The starting design is a 64-residue helical minibinder lying across a largely hydrophobic surface of its target, a DUF2259 domain-containing protein from Sphingomonadaceae.

Starting design: MVEQLFKYFKKLKKKLKKKGFSPKFLKYLGRIFKKYSSKIFQRLFQLFFPEKDDYSPFDIFLED

Target: MRRTLKLTAAAALLLITSAAQAGLRAIYIDVRQSKQLQIDVHDNGDARIAEVGTEDYGLLIGGEFYIVDVEGGKPTVARLKDVATAIDQVLPPIFKGLLDKVQMPPSKLRVEAGEAGEAGGREGRVYHVRGLDSSDPNKATDYLISRDADLKPVGAVLEQFMNASLVPAAPLIGDMAPALIAETHTIFALGTPIDVGGRFRLNLAGKAAFPGAYFRLPAQPQTVAQLVAAMKLSMVKTEEK

Here is the predicted structure of the unmutated complex.
Amino acid sequence: MRRTLKLTAAAALLLITSAAQAGLRAIYIDVRQSKQLQIDVHDNGDARIAEVGTEDYGLLIGGEFYIVDVEGGKPTVARLKDVATAIDQVLPPIFKGLLDKVQMPPSKLRVEAGEAGEAGGREGRVYHVRGLDSSDPNKATDYLISRDADLKPVGAVLEQFMNASLVPAAPLIGDMAPALIAETHTIFALGTPIDVGGRFRLNLAGKAAFPGAYFRLPAQPQTVAQLVAAMKLSMVKTEEK
Amino acid sequence: MVEQLFKYFKKLKKKLKKKGFSPKFLKYLGRIFKKYSSKIFQRLFQLFFPEKDDYSPFDIFLED
Repeated sequence: MRRTLKLTAAAALLLITSAAQAGLRAIYIDVRQSKQLQIDVHDNGDARIAEVGTEDYGLLIGGEFYIVDVEGGKPTVARLKDVATAIDQVLPPIFKGLLDKVQMPPSKLRVEAGEAGEAGGREGRVYHVRGLDSSDPNKATDYLISRDADLKPVGAVLEQFMNASLVPAAPLIGDMAPALIAETHTIFALGTPIDVGGRFRLNLAGKAAFPGAYFRLPAQPQTVAQLVAAMKLSMVKTEEK
Repeated sequence: MVEQLFKYFKKLKKKLKKKGFSPKFLKYLGRIFKKYSSKIFQRLFQLFFPEKDDYSPFDIFLED
């Protein structure tokens, strides 16, 4: 009886530790193109983002961002910081001297709270955000923002992936990156966006369980040297065209 | 934010042309950034800032 109980308890513990990982799934829809974006958030803060119907995805694991591209069923992985390092290495030195002399005017968003609203079964408040388009500075983009506590991890992950989108460009944009991150935060500090401009809308969000390896790298990340080599091959292909 | 990034890339492209960088090199940059920025991240950028319908800032380097 004690051996049977130990084996049963050990098997149950192994199943629990190797079984589904708990978290949250949110699905947003682009109502113009009828495409869906899936955001999966582990309870520990790790995350995965993918366009539904595609094999490629982004990962957030332990605070690090990765791109996973799948071709012919074979995944390749790149850490976004290593992508930025590789881009910096392929830029000619004289190019970098030119970047320091490119200036942009400061941009400040104007945020005005509006009416209550609803999307994806969630209540929120509309915010009229002006200053996104300097050619029409009084044009507002409406952000419906939810303050639901259970959506906060989705909002945090969305902001983190938005900021991650700037990482490959960091060698080109320099001091603009902190400013762009700050402007993005102005919106996400209000709460979780659930309708952006009547186009990007939360369809559903709820508790989810994920396979045990769902938030793990499917392959070893490419090294900086491998990324540089791949970028140099892309240069050769550009010259042939 | 997004408009500022577009204006920045347009100014950078003009400055690079003035300093003698070729259209081929500019296209190389655009292709590198689009390939290694992931379509998912670019999609998020476009959807959360919908003023630039389906047009990435990196597309500026692909144009003549």

The binder's helix 1 rests against target Phe95, Leu99, Ile173 and Met176, and helix 2 covers target Ile87, Pro168 and Met231. Helix 3 sets leucines and phenylalanines against target Leu158, Phe161, Met162 and Phe200, and the acidic loop after it pairs with target Arg32 and Arg199. All structures and binding outcomes here are computer predictions, not measurements.

What happens when S37M lengthens a small polar side chain at the end of helix 2?

Result: Predicted binding is about the same. Methionine keeps the serine's contact with target Pro168 and also reaches Ser165, to no evident benefit. The starting design stays.

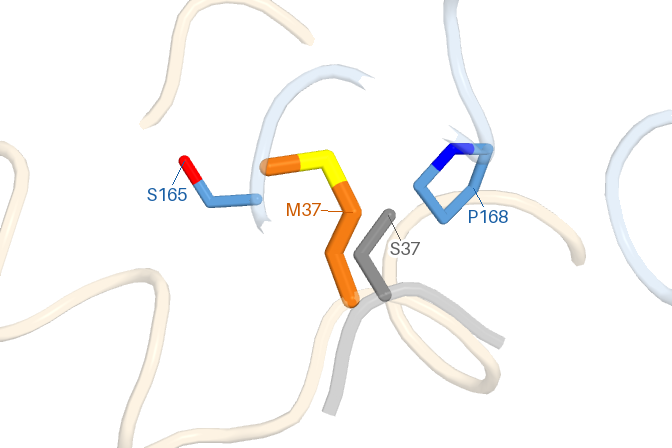
S37M beside target Ser165 and Pro168, with the old side chain gray, the new one orange and target residues blue. Throughout, dashed lines are the polar contacts of just the one model drawn; the text counts only contacts that most of the models share.

How does Q4E/L5F, placing an acid and an aromatic ring in helix 1, compare with the start?

Result: The pair makes little difference to predicted binding and is dropped. Where binder Gln4 only grazes the target, Glu4 meets target Pro105 and hydrogen-bonds to Ser134. Binder Phe5 extends the leucine's contact with target Leu180 to Leu166, Ile173 and Met176, so a broader footprint need not be a better one.

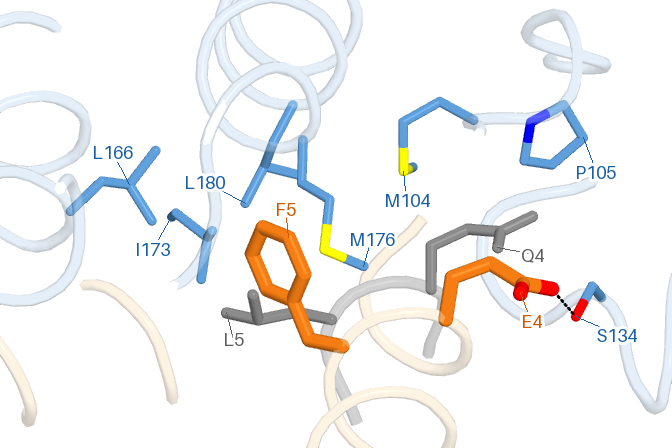
Q4E/L5F with target Met104, Pro105, Ser134, Ile173 and Leu180.

What does Y28W, enlarging an aromatic side chain in helix 2, do?

Result: This substitution is predicted to boost binding. Like tyrosine, tryptophan lies against target Ser234 and Met235 and hydrogen-bonds to the Met231 backbone, but it also reaches Val90. The larger ring probably covers more hydrophobic surface while still supplying a hydrogen-bond donor. This becomes the best design so far.

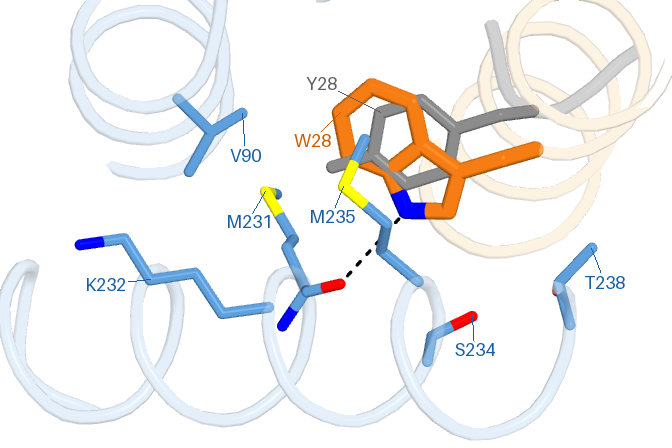
Y28W among target Val90, Met231, Ser234 and Met235.

With binder Trp28 in place, what follows from Q4A/K24E, which trims a side chain in helix 1 and reverses a charge in helix 2?

Result: Binding is predicted to hold steady, and neither substitution is kept. Binder Ala4 largely gives up the glutamine's contact with target Met104. Binder Glu24 rests on target Thr238, replacing the lysine's packing and backbone hydrogen bond at target Glu239, which appear dispensable.

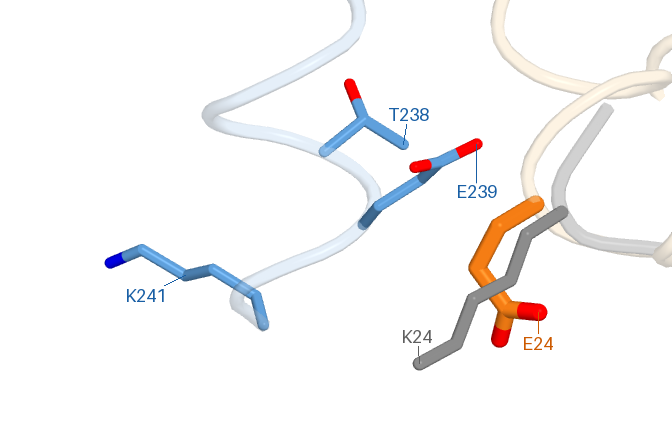
K24E near target Thr238, Glu239 and Lys241.

Does adding a hydroxyl to a helix 3 ring, through F45Y, matter?

Result: Modelled binding hardly moves. The ring trades target Leu166 for Met162, plausibly an even exchange of hydrophobic partners. The binder keeps Phe45.

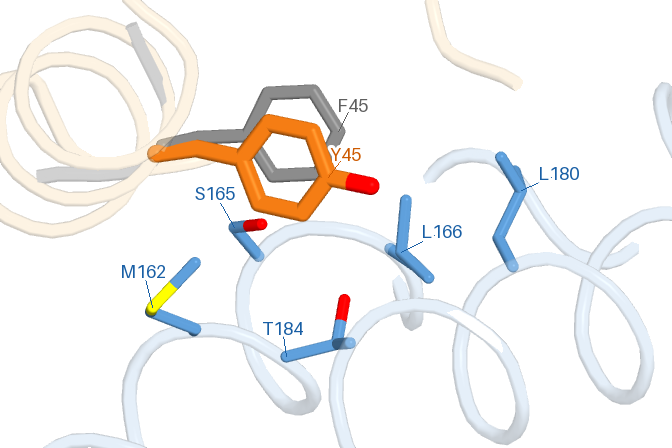
F45Y beside target Met162, Ser165 and Leu166.

What about E51H, which removes a negative charge from the loop after helix 3?

Result: No real change in binding is predicted. Histidine ends the close approach of like charges between binder Glu51 and target Asp133, but finds no lasting partner. Any repulsion there seems minor, and the glutamate stays.

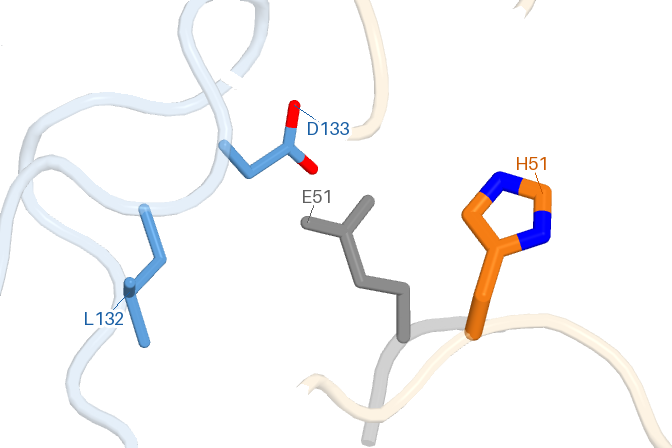
E51H near target Leu132 and Asp133.

How does F25Y/F41L fare, adding a hydroxyl in helix 2 and replacing a ring with leucine in helix 3?

Result: Together they are predicted to boost binding. Binder Tyr25 keeps target Phe95 but loses Pro92 and Met235 in this model, while binder Phe21 picks up that proline. Binder Leu41 retains target Phe161 and Ser165, leaves Gly58 and Leu80, and gains Ala164. Leucine may fit this target helix more comfortably, but neither substitution is tested alone. Both enter the best design so far.

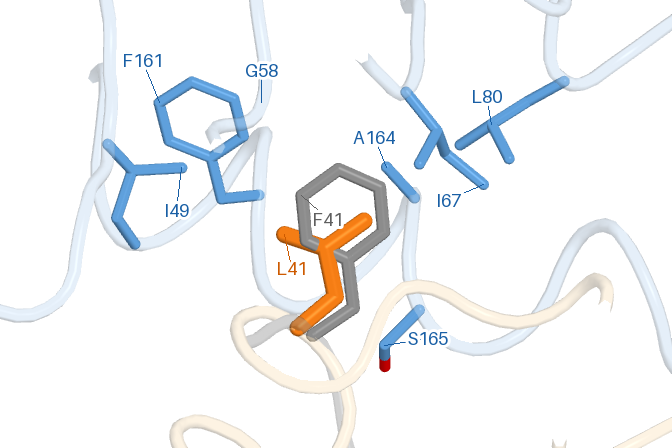
F41L among target Gly58, Leu80, Phe161, Ala164 and Ser165.

What comes of K39R, exchanging one positive residue for another in helix 3?

Result: The step is neutral for predicted binding and is not adopted. Neither side chain makes a stable contact with the target.

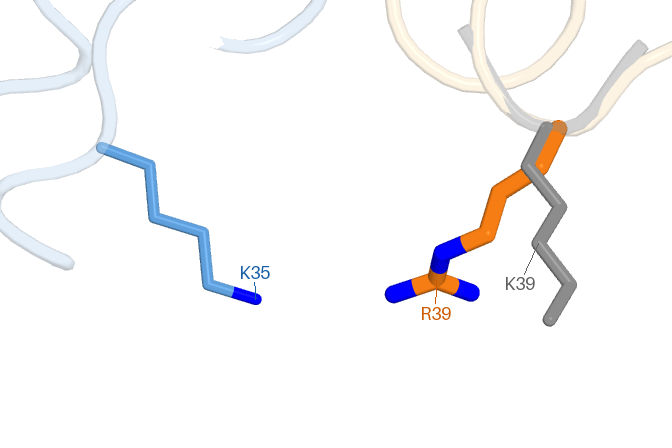
K39R with target Lys35.

How does a short, branched side chain do at the end of helix 2, in S37V?

Result: Predicted binding stays level. Like methionine earlier, valine adds target Ser165 to the Pro168 contact. Extra hydrophobic bulk seems to earn nothing here, so binder Ser37 remains.

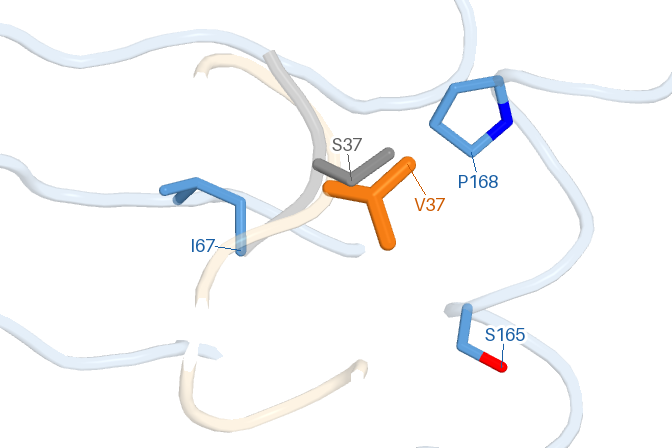
S37V beside target Ile67, Ser165 and Pro168.

What is the effect of K11M/I32F, removing a charge from helix 1 and adding a ring to helix 2?

Result: The pair is predicted to diminish binding and is discarded. Binder Met11 loses the lysine's salt bridge to target Asp100. Binder Phe32 touches the same target residues as isoleucine, Ile87 and Met231, while binder Phe21 loses target Pro92. Either the missing charge pair or crowding by the ring could be responsible.

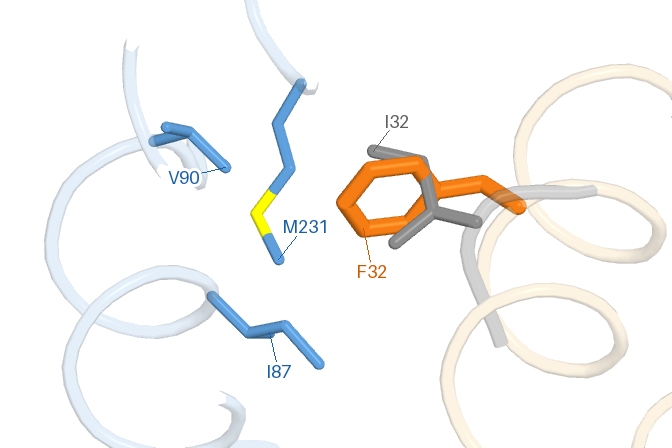
I32F among target Ile87, Val90 and Met231.

What if K11G alone removes that helix 1 side chain entirely?

Result: Binding is expected to remain much the same, although the salt bridge to target Asp100 again disappears. This points toward I32F as the cause of the previous loss, without proving it, since glycine and methionine differ. Binder Lys11 is retained.

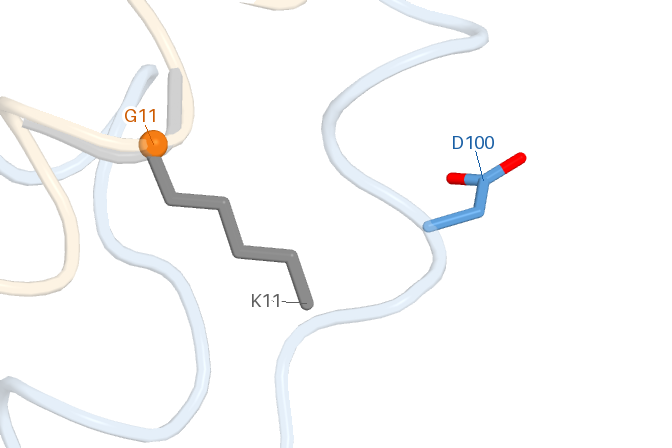
K11G with target Asp100.

How does Q4R, placing a long, positive side chain early in helix 1, turn out?

Result: Arginine is predicted to boost binding and joins the best design so far. It keeps the glutamine's contact with target Met104, adds Pro105, Ser107 and Ser134, hydrogen-bonds to the Pro105 backbone and forms a salt bridge with Glu183. Nearby, binder Met1 trades its backbone hydrogen bond with target Glu183 for one with Leu132. Reach and positive charge together probably explain the gain, as glutamate and alanine here, each tried within a pair, bring none.

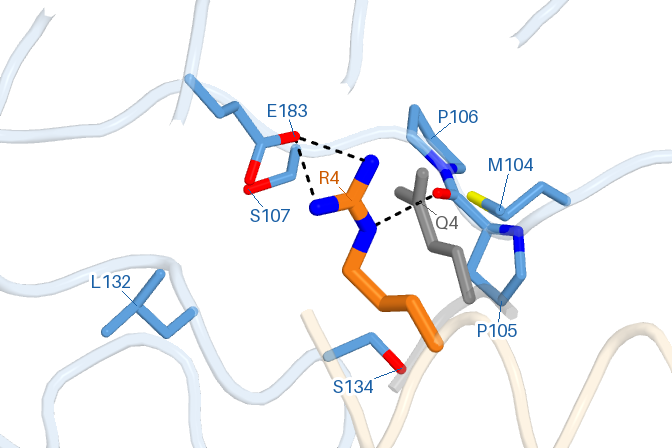
Q4R among target Met104, Pro105, Ser107, Ser134 and Glu183.

What does L44W do by putting a large ring in the middle of helix 3?

Result: It is predicted to diminish binding sharply. Binder Leu44 nestles among target Leu158, Phe161, Met162 and Phe200. Tryptophan loses both phenylalanines and instead meets target Tyr28, Leu37, Ile39 and Ile49, suggesting that it is too bulky to sit where leucine does. Leucine stays.

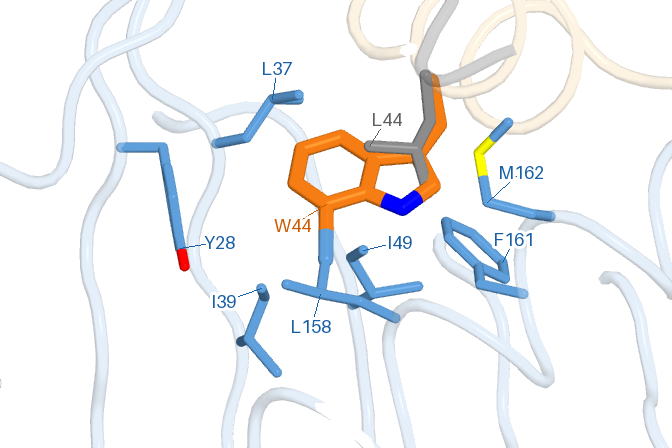
L44W among target Tyr28, Leu37, Ile39, Ile49, Leu158, Phe161 and Met162.

What happens when F33L/Y36G takes two aromatic rings out of helix 2?

Result: Computed binding is roughly unchanged. Binder Leu33 keeps target Leu172 but loses Ile87 and Pro168, and binder Gly36 gives up the tyrosine's hold on target Leu227 and Met231. Binder Ile40 gains target Leu37 and Glu51, but the contacts do not clearly explain the tolerance. The pair is set aside.

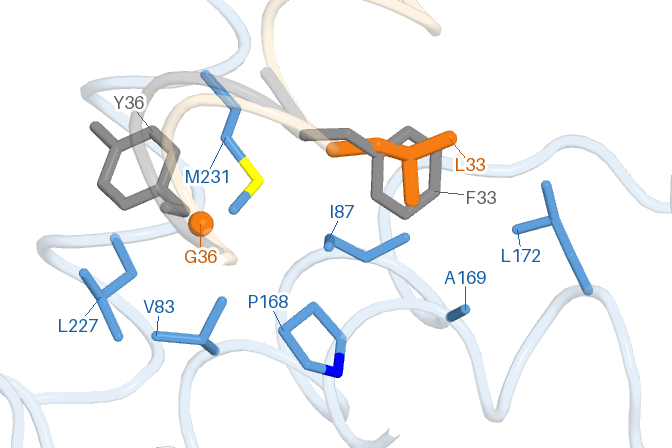
F33L/Y36G with target Ile87, Pro168, Leu172, Leu227 and Met231.

Does K24R, which preserves a positive charge early in helix 2, make a difference?

Result: Predicted binding is essentially unaffected. The lysine by now only brushes target Thr238 and Glu239, whereas arginine lies against Thr238 and Lys241. These contacts near the target's C-terminus seem to count for little, and lysine is kept.

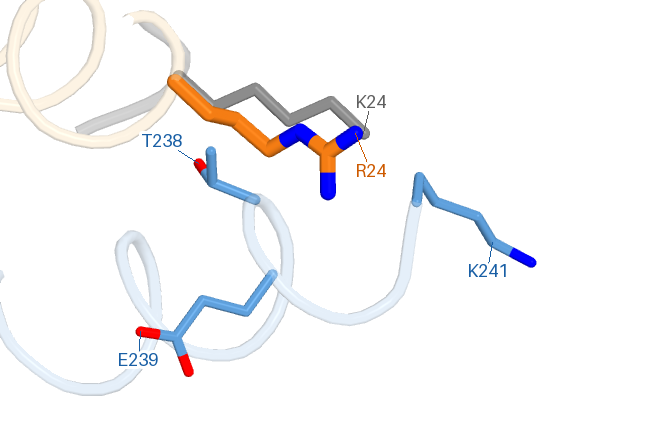
K24R near target Thr238, Glu239 and Lys241.

How does F48M fare, replacing a ring at the end of helix 3 with a flexible chain?

Result: The two are predicted to bind about equally, so phenylalanine remains. Methionine keeps target Met162, Phe188, Pro193 and Val196, and trades packing against Tyr143 and Ile187 for Phe200. The hydrogen bond from the binder backbone to target Tyr143 survives. Either hydrophobic side chain apparently fills this site.

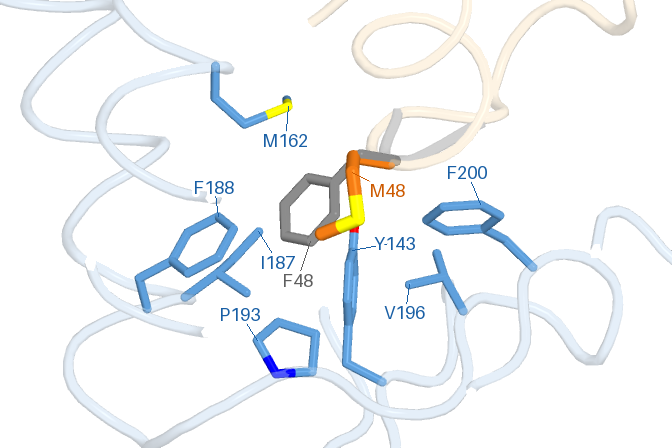
F48M among target Tyr143, Met162, Phe188, Pro193, Val196 and Phe200.

The best design overall carries Q4R/F25Y/Y28W/F41L. It is predicted to bind far better than the start, with a confidently modelled interface.

Final design: MVERLFKYFKKLKKKLKKKGFSPKYLKWLGRIFKKYSSKILQRLFQLFFPEKDDYSPFDIFLED

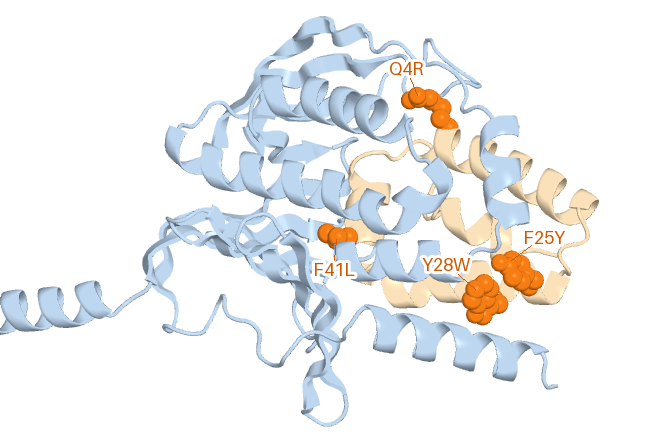
The final complex, with the target pale blue, the binder pale orange and the side chains changed from the start as orange spheres.

The predictions favor a broad hydrophobic face with well-placed polar partners. At binder position 4 they favor arginine, which reaches target Glu183 and the Pro105 backbone. At position 28 they favor tryptophan, spanning target Val90 and Met235 while hydrogen-bonding to the Met231 backbone. Binder Tyr25 and Leu41 are favored as a pair, against target Phe95 and the stretch from Phe161 to Ser165, respectively.

Around target Met162, the models favor leucine at binder position 44 and accept phenylalanine or methionine at 48. Binder Tyr8, Leu12 and Leu47, and the salt bridges from binder Asp53 and Asp54 to target Arg32 and Arg199, feature in both the starting and final interfaces, though their importance is untested.

The predictions argue most strongly against tryptophan at binder position 44 and, more tentatively, against phenylalanine in place of Ile32. The substitutions tried at binder positions 24, 37, 39, 45 and 51 bring no predicted gain. Added bulk appears to help where it preserves a good fit and reaches a suitable partner, and simply touching more of the target is not enough.